The target is the UPF0102 protein FM114_07000 from Actinomycetes, possibly one domain of it: MDTRTPTRSHDQRVGRLGEDLADAHLRGLGWQIIERNWRCREGELDIIARDPDPASRGTLVFVEVKYRSGLGFGDPLEAVTRAKVAKLRQLGLTWLRQQRDRGRPPLTEDIRIDAIGVLRRAGQPHEVTHVRGITR

The binder is a nanobody, its residues numbered sequentially along the chain shown and not by an antibody scheme; the starting design was: EVQLVESGGGQVETGGSLRLSCQASGSISSLIAMAWFRQRPGKEREFVATIIIIGNVTTYGSSVKGRFTISRDNAKSTVYLQMNSLKPEDTAVYYCYAVGPDSRSWGQGTQVTVSS

The two are predicted to dock like this:
């Protein structure tokens, strides 16, 4: 018997675990997490954060998180396509517009799209791969 | 807030090793992550290594990967940075950094000097 209103499933738990590890990774780099799991009519953003790098004046970064576990397949970031990057950029602009409309304009309107792949390996610590400034 | 005290800095010759310690004032098991950063002469503070408490995941800056190892000892509330194959470019003030659920803390720093 299938549940009609799943509040929790294996895929949802696994995805949340990946986002929690990505969040912790970014915080360990000294980044500020602004928001997670933001949604609008056109889609969603996994993590919105600020990279404190002085050269970038605290760059605003939209981070796509991909998680894989088990004896799985190759690089989890293979699923981050050019079309996905373009979509993420549009969603980021929508988020920025909403922040301005709410009286909370960010310090910069330049955005960066990053990707974080999280791979769960049996008998080993998780592997985190962080690609900054994806352009595809 | 967690208080952090670094130790183990000093002067060492190129190719040598040092181990930095960072003792936290409370249990590190409740933290999100602990990390090491450094500030080289004339440069901005940069990431060196982090240990993410959940999942026990370590990550390293590209310039230190393979040479430095971050580790922790929960019983002593301490995080370590084992630095091997040191180069003059590793000369810096090394800072311990801790992230809790609602807080972040920096240590005061410890000087590492790598002579030619």
């Amino acid at each position: 018997m299938d549940t009609r209103t799943p509040t929790r499933s294996h895929d949802q738990r696994v995805g949340r675990l990946g986002e929690d590890l990505a969040d912790a990774h970014l915080r360990g780099l000294g980044w500020q997490i602004i928001e997670r799991n933001w949604r609008c009519r056109e889609g969603e953003l996994d993590i919105i954060a600020r990279d404190p790098d002085p050269a970038s004046r605290g760059t605003l970064v939209f981070v796509e998180v991909k998680y894989r576990s088990g004896l799985g397949f190759g690089d989890p970031l293979e699923a981050v396509t050019r079309a996905k990057v373009a979509k993420l950029r549009q969603l980021g602009l929508t988020w920025l517009r909403q922040q301005r409309d709410r009286g909370r304009p960010p310090l910069t309107e330049d955005i960066r799209i990053d990707a974080i792949g999280v791979l769960r390996r049996a008998g080993q610590p998780h592997e985190v791969t962080h690609v900054r400034g994806i352009t595809r | 807030e967690v208080q952090l005290v670094e130790s183990g800095g000093g002067q060492v010759e190129t190719g040598g090793s040092l181990r930095l310690s960072c003792q936290a004032s409370g249990s590190i098991s409740s933290l999100i992550a602990m990390a090491w950063f450094r500030q080289r002469p004339g440069k901005e503070r940069e990431f060196v290594a982090t240990i993410i408490i959940i999942g026990n995941v370590t990550t390293y800056g590209s310039s230190v990967k393979g040479r430095f190892t971050i580790s922790r000892d929960n019983a002593k509330s301490t995080v370590y940075l084992q630095m091997n194959s040191l180069k003059p470019e590793d000369t810096a003030v090394y800072y311990c950094y801790a992230v809790g659920p609602d807080s972040r803390s920096w240590g005061q720093g410890t000087q590492v000097t790598v002579s030619s």

Every structure and every change in binding described here is a computational model's prediction, not an experimental observation.

## Candidate 1: A35I and T50I

Both edits put isoleucine into the starting design, the first incumbent. A35, in CDR1, made only light contact with the target's G28, a helix residue. T50, in CDR2, sat squarely against the same glycine.

The calculation strongly disfavored the pair, and the incumbent stood. The model could not place this candidate reliably, so there are no new contacts to read. Isoleucine is bulkier than either original residue and may crowd the space around G28, though the pair cannot say which edit did the harm.

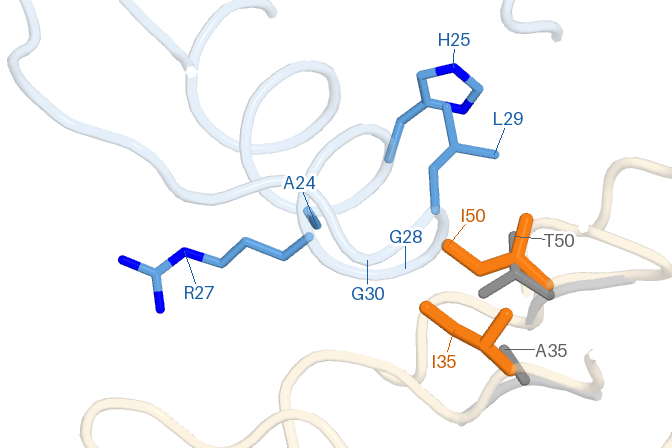
Close-up of A35I and T50I laid onto the earlier design's pose, with the old side chains in gray, the new ones in orange and the target's residues, including R27, G28 and L29, in blue. In every panel, a dashed line is a polar contact in that particular model; the discussion ignores those that don't recur across predictions.

## Candidate 2: I54L, G55S and V99F

In CDR2, I54 rested on the target's D20 and L21, and its neighbor G55 grazed P125. In CDR3, V99 lay against R27 of the target.

This candidate was predicted to bind far worse than the incumbent, which stayed in place. Again the model gave no pose worth trusting. Phenylalanine is much larger than valine and serine adds a side chain where glycine has none, so a poorer fit is plausible, but the three edits cannot be separated here.

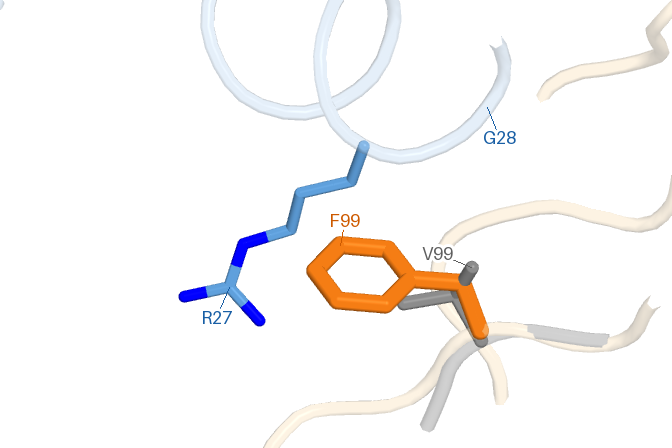
Close-up of V99F laid onto the earlier design's pose, with the target's R27 and G28.

## Candidate 3: I32L, N56S and V57I

I32, in CDR1, packed against the target's A24 and R27. In CDR2, N56 brushed P125, while V57 covered H126 and V128, a loop residue and a strand residue.

Predicted affinity was higher, so all three edits were carried forward. L32 now touched A24 and R27 only lightly, S56 had no lasting contact, and I57 kept both of its partners. Elsewhere, the hydrogen bond from R104's side chain to the backbone of G30 disappeared. The gain therefore came despite some lost contacts; isoleucine's slightly larger greasy surface at 57 may have helped, but no single edit can be credited.

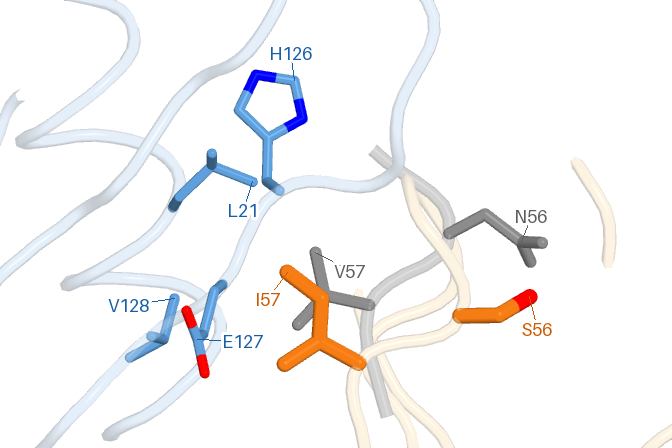
Close-up of V57I and N56S, with the target's L21, H126, E127 and V128.

## Candidate 4: L32F and T50L

L32, newly part of the incumbent, lightly touched the target's A24 and R27. T50 packed on G28 and also hydrogen-bonded through its side chain to that glycine's backbone.

The candidate was far inferior by the score, and neither edit was kept. Its pose was too uncertain to show what replaced the old contacts. Leucine has no hydroxyl, so it cannot make T50's hydrogen bond, which may be part of the cost; L32F could have contributed too.

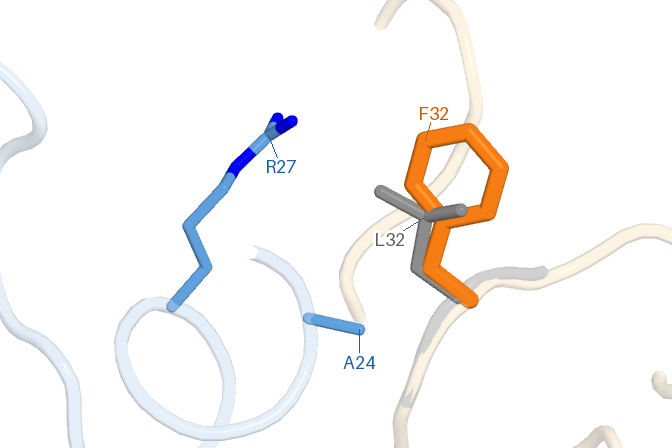
Close-up of L32F laid onto the earlier design's pose, with the target's A24 and R27.

## Candidate 5: A33R and I57A

A33, in CDR1, made slight contact with the target's A24 and G28. I57 was packed on H126 and V128.

The predicted effect was strongly negative, and the incumbent was unchanged. No dependable pose emerged. The edits put a long, charged side chain where a small one had been and removed most of the greasy surface at 57. Either change could plausibly hurt, and this pairing does not tell them apart.

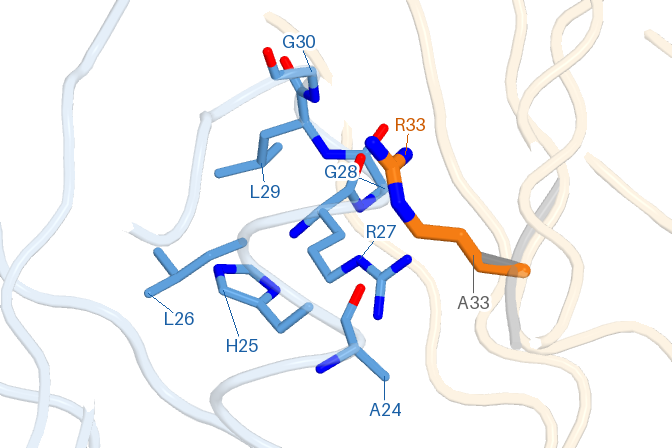
Close-up of A33R laid onto the earlier design's pose, with the target's A24, R27, G28 and neighboring residues.

## Candidate 6: I57F

This single edit replaced I57, which lay over the target's H126 and V128, with an aromatic residue.

It was disfavored by the calculation, plainly but not drastically, and the incumbent kept I57. F57 still packed on both H126 and V128, but the backbone hydrogen bond from the binder's P101 to R27 was lost. The larger ring may have been accommodated only by a shift that cost this bond.

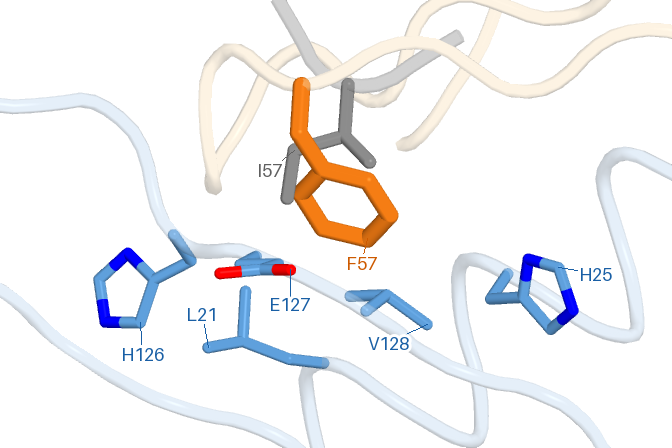
Close-up of I57F, with the target's L21, H25, H126, E127 and V128.

## Candidate 7: I57M and T59S

I57 was in the same place against H126 and V128. T59, also in CDR2, packed on the target's H25, a helix residue.

Predicted affinity was far lower, and both edits were dropped. The model had little confidence in how this variant would sit. Serine lacks threonine's methyl group and so offers less to pack on H25, which may matter, but methionine at 57 is an equally open explanation.

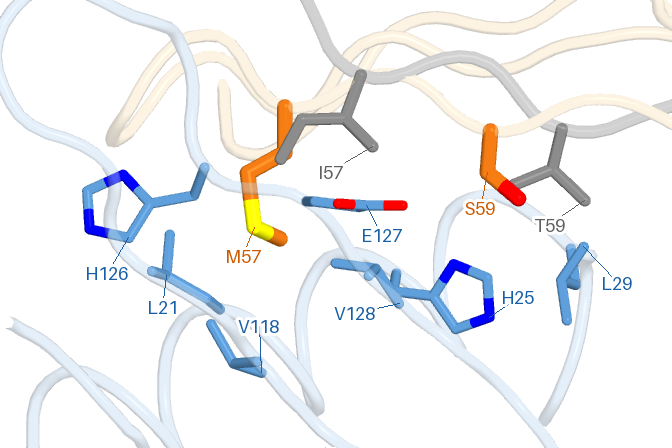
Close-up of I57M and T59S, with the target's H25, H126, V128 and nearby residues.

## Candidate 8: S103R

S103, in CDR3, came into light contact with the target's R27. The edit put a long, positively charged side chain there.

The candidate was predicted to bind worse, and the incumbent held. R103 settled on no part of the target. Since arginine and R27 carry the same charge, repulsion is a reasonable guess for why the slight contact vanished.

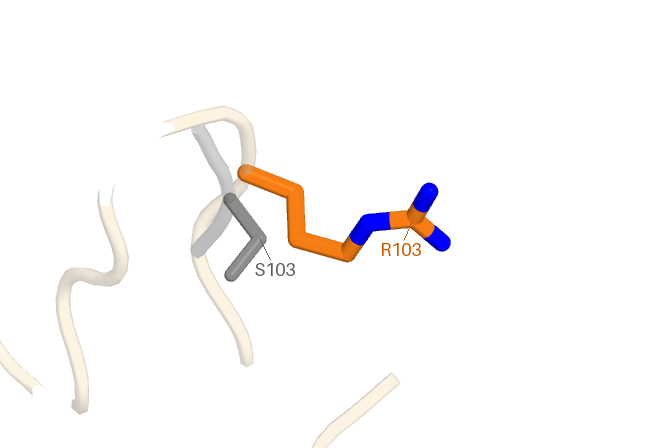
Close-up of S103R, with no target residue near enough to be drawn.

## Candidate 9: A33L, V99E and S103Q

A33 touched the target's A24 and G28 lightly, V99 packed on R27, and S103 grazed R27. The edits brought in a larger greasy residue, a negative charge and a longer polar side chain.

By the score this combination was far inferior, and none of it was retained. The contacts could not be modelled with confidence. Glutamate might have been expected to attract R27, but any such benefit did not rescue the set; the added bulk at 33 is one possible reason.

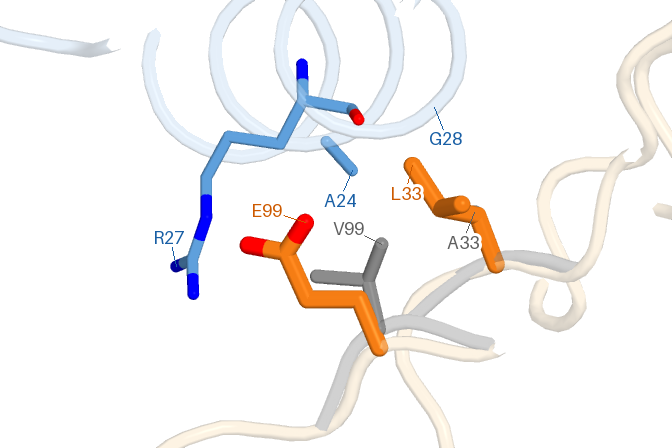
Close-up of V99E and A33L laid onto the earlier design's pose, with the target's A24, R27 and G28.

## Candidate 10: L32F, A33L and G100N

L32 and A33 both made light contacts, the first with the target's A24 and R27, the second with A24 and G28. G100, in CDR3, gave a backbone hydrogen bond to R27.

The calculation disfavored this candidate heavily, leaving the incumbent as it was. Its predicted placement was unreliable. Two adjacent CDR1 side chains had grown at once, so crowding against the helix is a fair suspicion, although G100N may also have contributed.

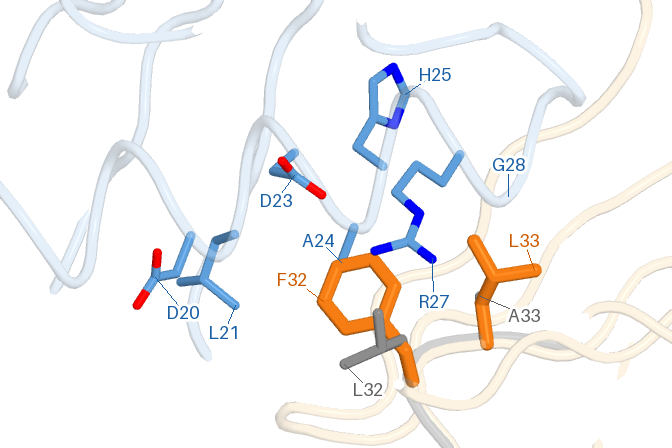
Close-up of L32F and A33L laid onto the earlier design's pose, with the target's A24, R27, G28 and nearby residues.

## Candidate 11: T59F

T59 packed on the target's H25. Here it was replaced on its own by phenylalanine.

The candidate was predicted to bind far worse, and T59 remained. No trustworthy pose was found. With just one edit, the loss belongs to this position: phenylalanine is much bulkier than threonine and probably does not fit beside H25.

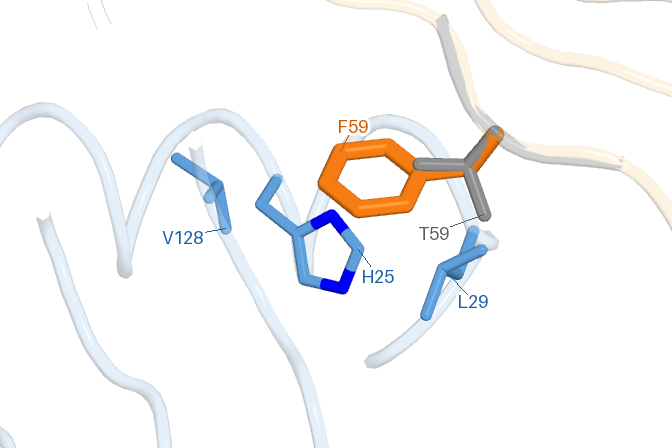
Close-up of T59F laid onto the earlier design's pose, with the target's H25, L29 and V128.

## Candidate 12: P101K

P101, in CDR3, met the target through its backbone, which hydrogen-bonded to R27. The edit exchanged proline for lysine.

This one was superior by the score, and K101 joined the incumbent. The backbone hydrogen bond to R27 survived. Nothing else in the contacts accounts for the gain, which is notable given that lysine and R27 are both positively charged.

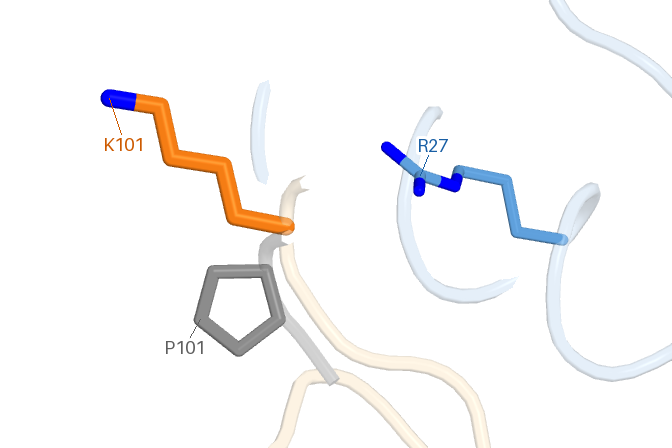
Close-up of P101K, with the target's R27.

## Candidate 13: Y97R

Y97, in CDR3, packed its aromatic side chain on the target's G30, a loop residue just past the helix. The edit replaced it with arginine.

The predicted effect was severely negative, and Y97 stayed. The model lost its firm placement of the binder. Arginine gives up the aromatic ring and adds a positive charge close to the target's R27, a likely source of repulsion.

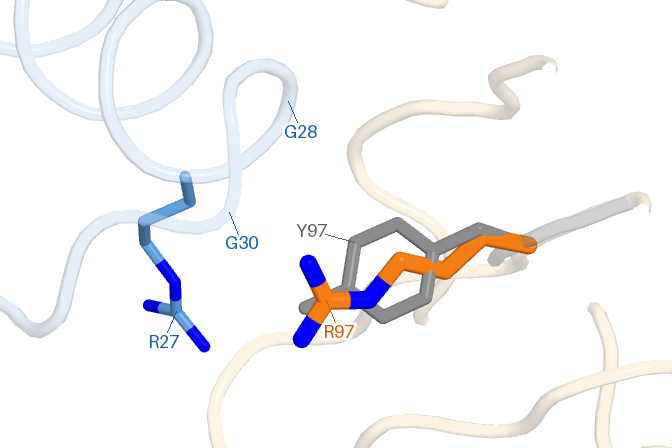
Close-up of Y97R laid onto the earlier design's pose, with the target's R27, G28 and G30.

## Candidate 14: I52V

I52, in CDR2, packed on the target's A24 and H25. Valine is the same kind of side chain, one carbon shorter.

The calculation favored the edit, and V52 was carried forward. It kept both A24 and H25, and T50's side chain gained a hydrogen bond to the backbone of G28 that the incumbent's model lacked at this point. The smaller residue may have let the loop settle more comfortably against the helix.

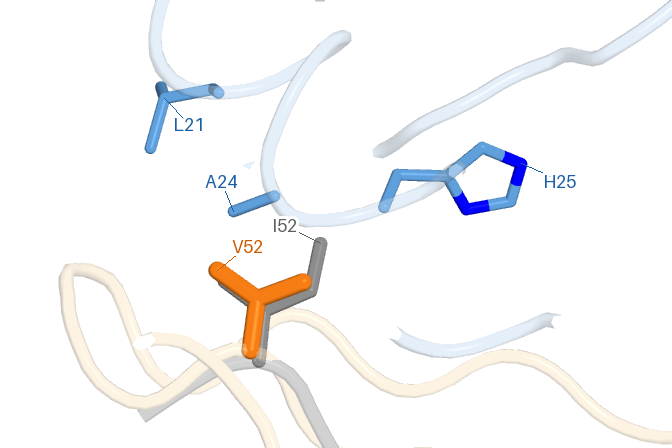
Close-up of I52V, with the target's L21, A24 and H25.

## Candidate 15: I54V, Y97R and K101I

I54 now packed on the target's L21 alone, Y97 still lay on G30, and K101 supplied the backbone hydrogen bond to R27.

Predicted affinity fell far below the incumbent's, and nothing was adopted. No secure pose came out. Y97R had already proved very costly by itself, so it could account for the result, leaving the effects of I54V and K101I unknown.

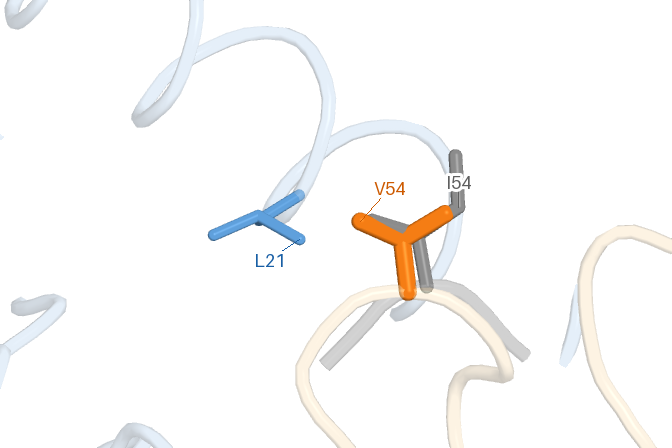
Close-up of I54V, with the target's L21.

## Candidate 16: G55S

G55 brushed against the target's P125 and H126. This time serine was tried there alone.

The candidate was far inferior by the score, and the glycine was kept. Where the variant would sit remained unclear. Even serine's small side chain may be too much where the loop passes so near the target. The result also suggests that G55S could have contributed to the failure of candidate 2.

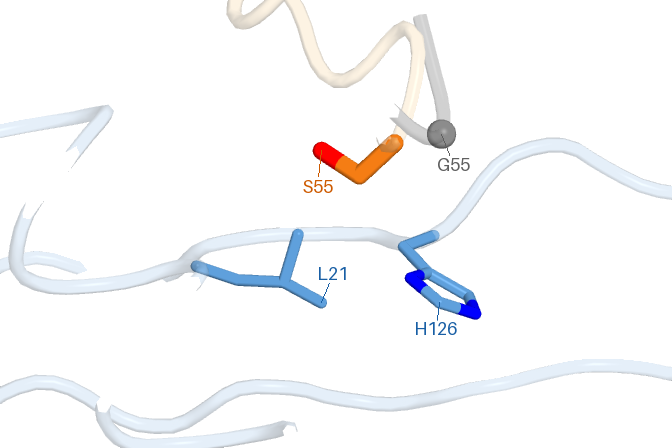
Close-up of G55S laid onto the earlier design's pose, with the target's L21 and H126.

## Candidate 17: L31F and R104Q

Neither L31, in CDR1, nor R104, in CDR3, had a lasting contact with the target in the incumbent.

The pair was predicted to bind better, and both edits were carried forward. F31 and Q104 made no steady contact either, so the interface does not explain the improvement, nor can it be divided between the two.

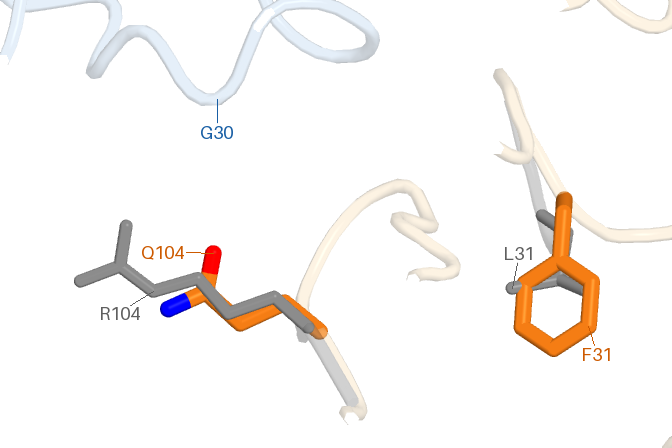
Close-up of R104Q and L31F, with the target's G30.

## Candidate 18: L32R and V52T

L32 made light contact with the target's D23, A24 and R27, and V52 packed on A24 and H25.

The calculation came out strongly against this candidate, and the incumbent stood. Here the pose was readable: R32 formed a salt bridge with D23 and packed on A24, while T52 kept both of V52's partners. But R32 also sat near the target's R27 and R36, and that repulsion may have outweighed the salt bridge. V52T could share the blame.

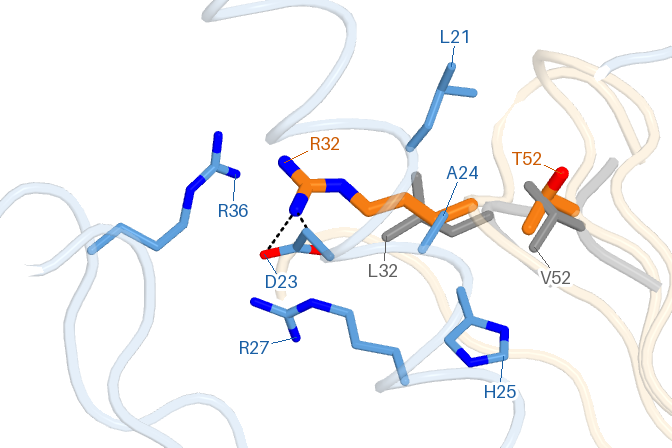
Close-up of L32R and V52T, with the target's D23, A24, H25, R27, R36 and L21.

## The final design

The overall best was candidate 17, carrying I32L, N56S, V57I, P101K, I52V, L31F and R104Q. It was far superior by the score to the starting design, and its interface was modelled with confidence: EVQLVESGGGQVETGGSLRLSCQASGSISSFLAMAWFRQRPGKEREFVATIVIIGSITTYGSSVKGRFTISRDNAKSTVYLQMNSLKPEDTAVYYCYAVGKDSQSWGQGTQVTVSS

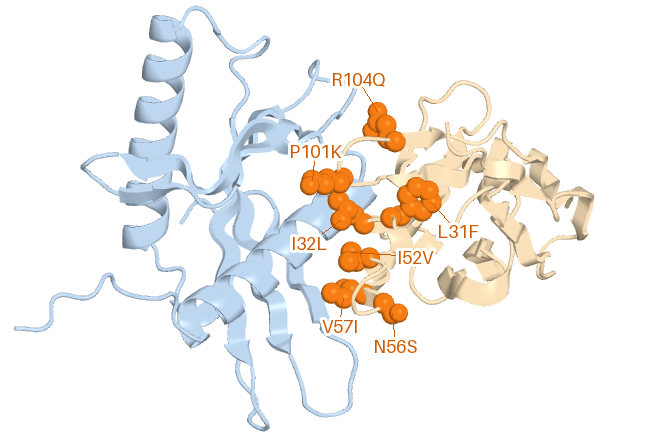
The whole final complex, with the target in pale blue, the binder in pale orange and the side chains that differ from the start shown as orange spheres.

## What this target wants from a binder

The predictions favor a close, mostly greasy fit against the target's helix, from L21 to L29, and the nearby H126 and V128. CDR2 carries most of it. Position 52 wants a compact branched side chain, with valine preferred to isoleucine. Position 57 suits isoleucine; phenylalanine was worse there, while alanine and methionine failed only alongside other edits. I54 packs on L21, but its replacements were never tested alone.

Small residues matter as well. G55 should stay glycine, and T59 should not become phenylalanine. T50 is best kept, since it packs on G28 and can hydrogen-bond to its backbone, though its replacements were tried only in pairs. A33 also looks worth keeping small: every larger residue there failed, always in company.

Around R27, the predictions warn against added positive charge at 97 and 103, yet lysine at 101 helped, so the rule depends on position. Y97 should stay aromatic, and V99 is a sensible greasy contact to keep. The framework's F37 and F47 pack on L29 and were left untouched throughout. Finally, gains at 31 and 104 came without visible contacts, a reminder that the interface does not explain everything the model rewards.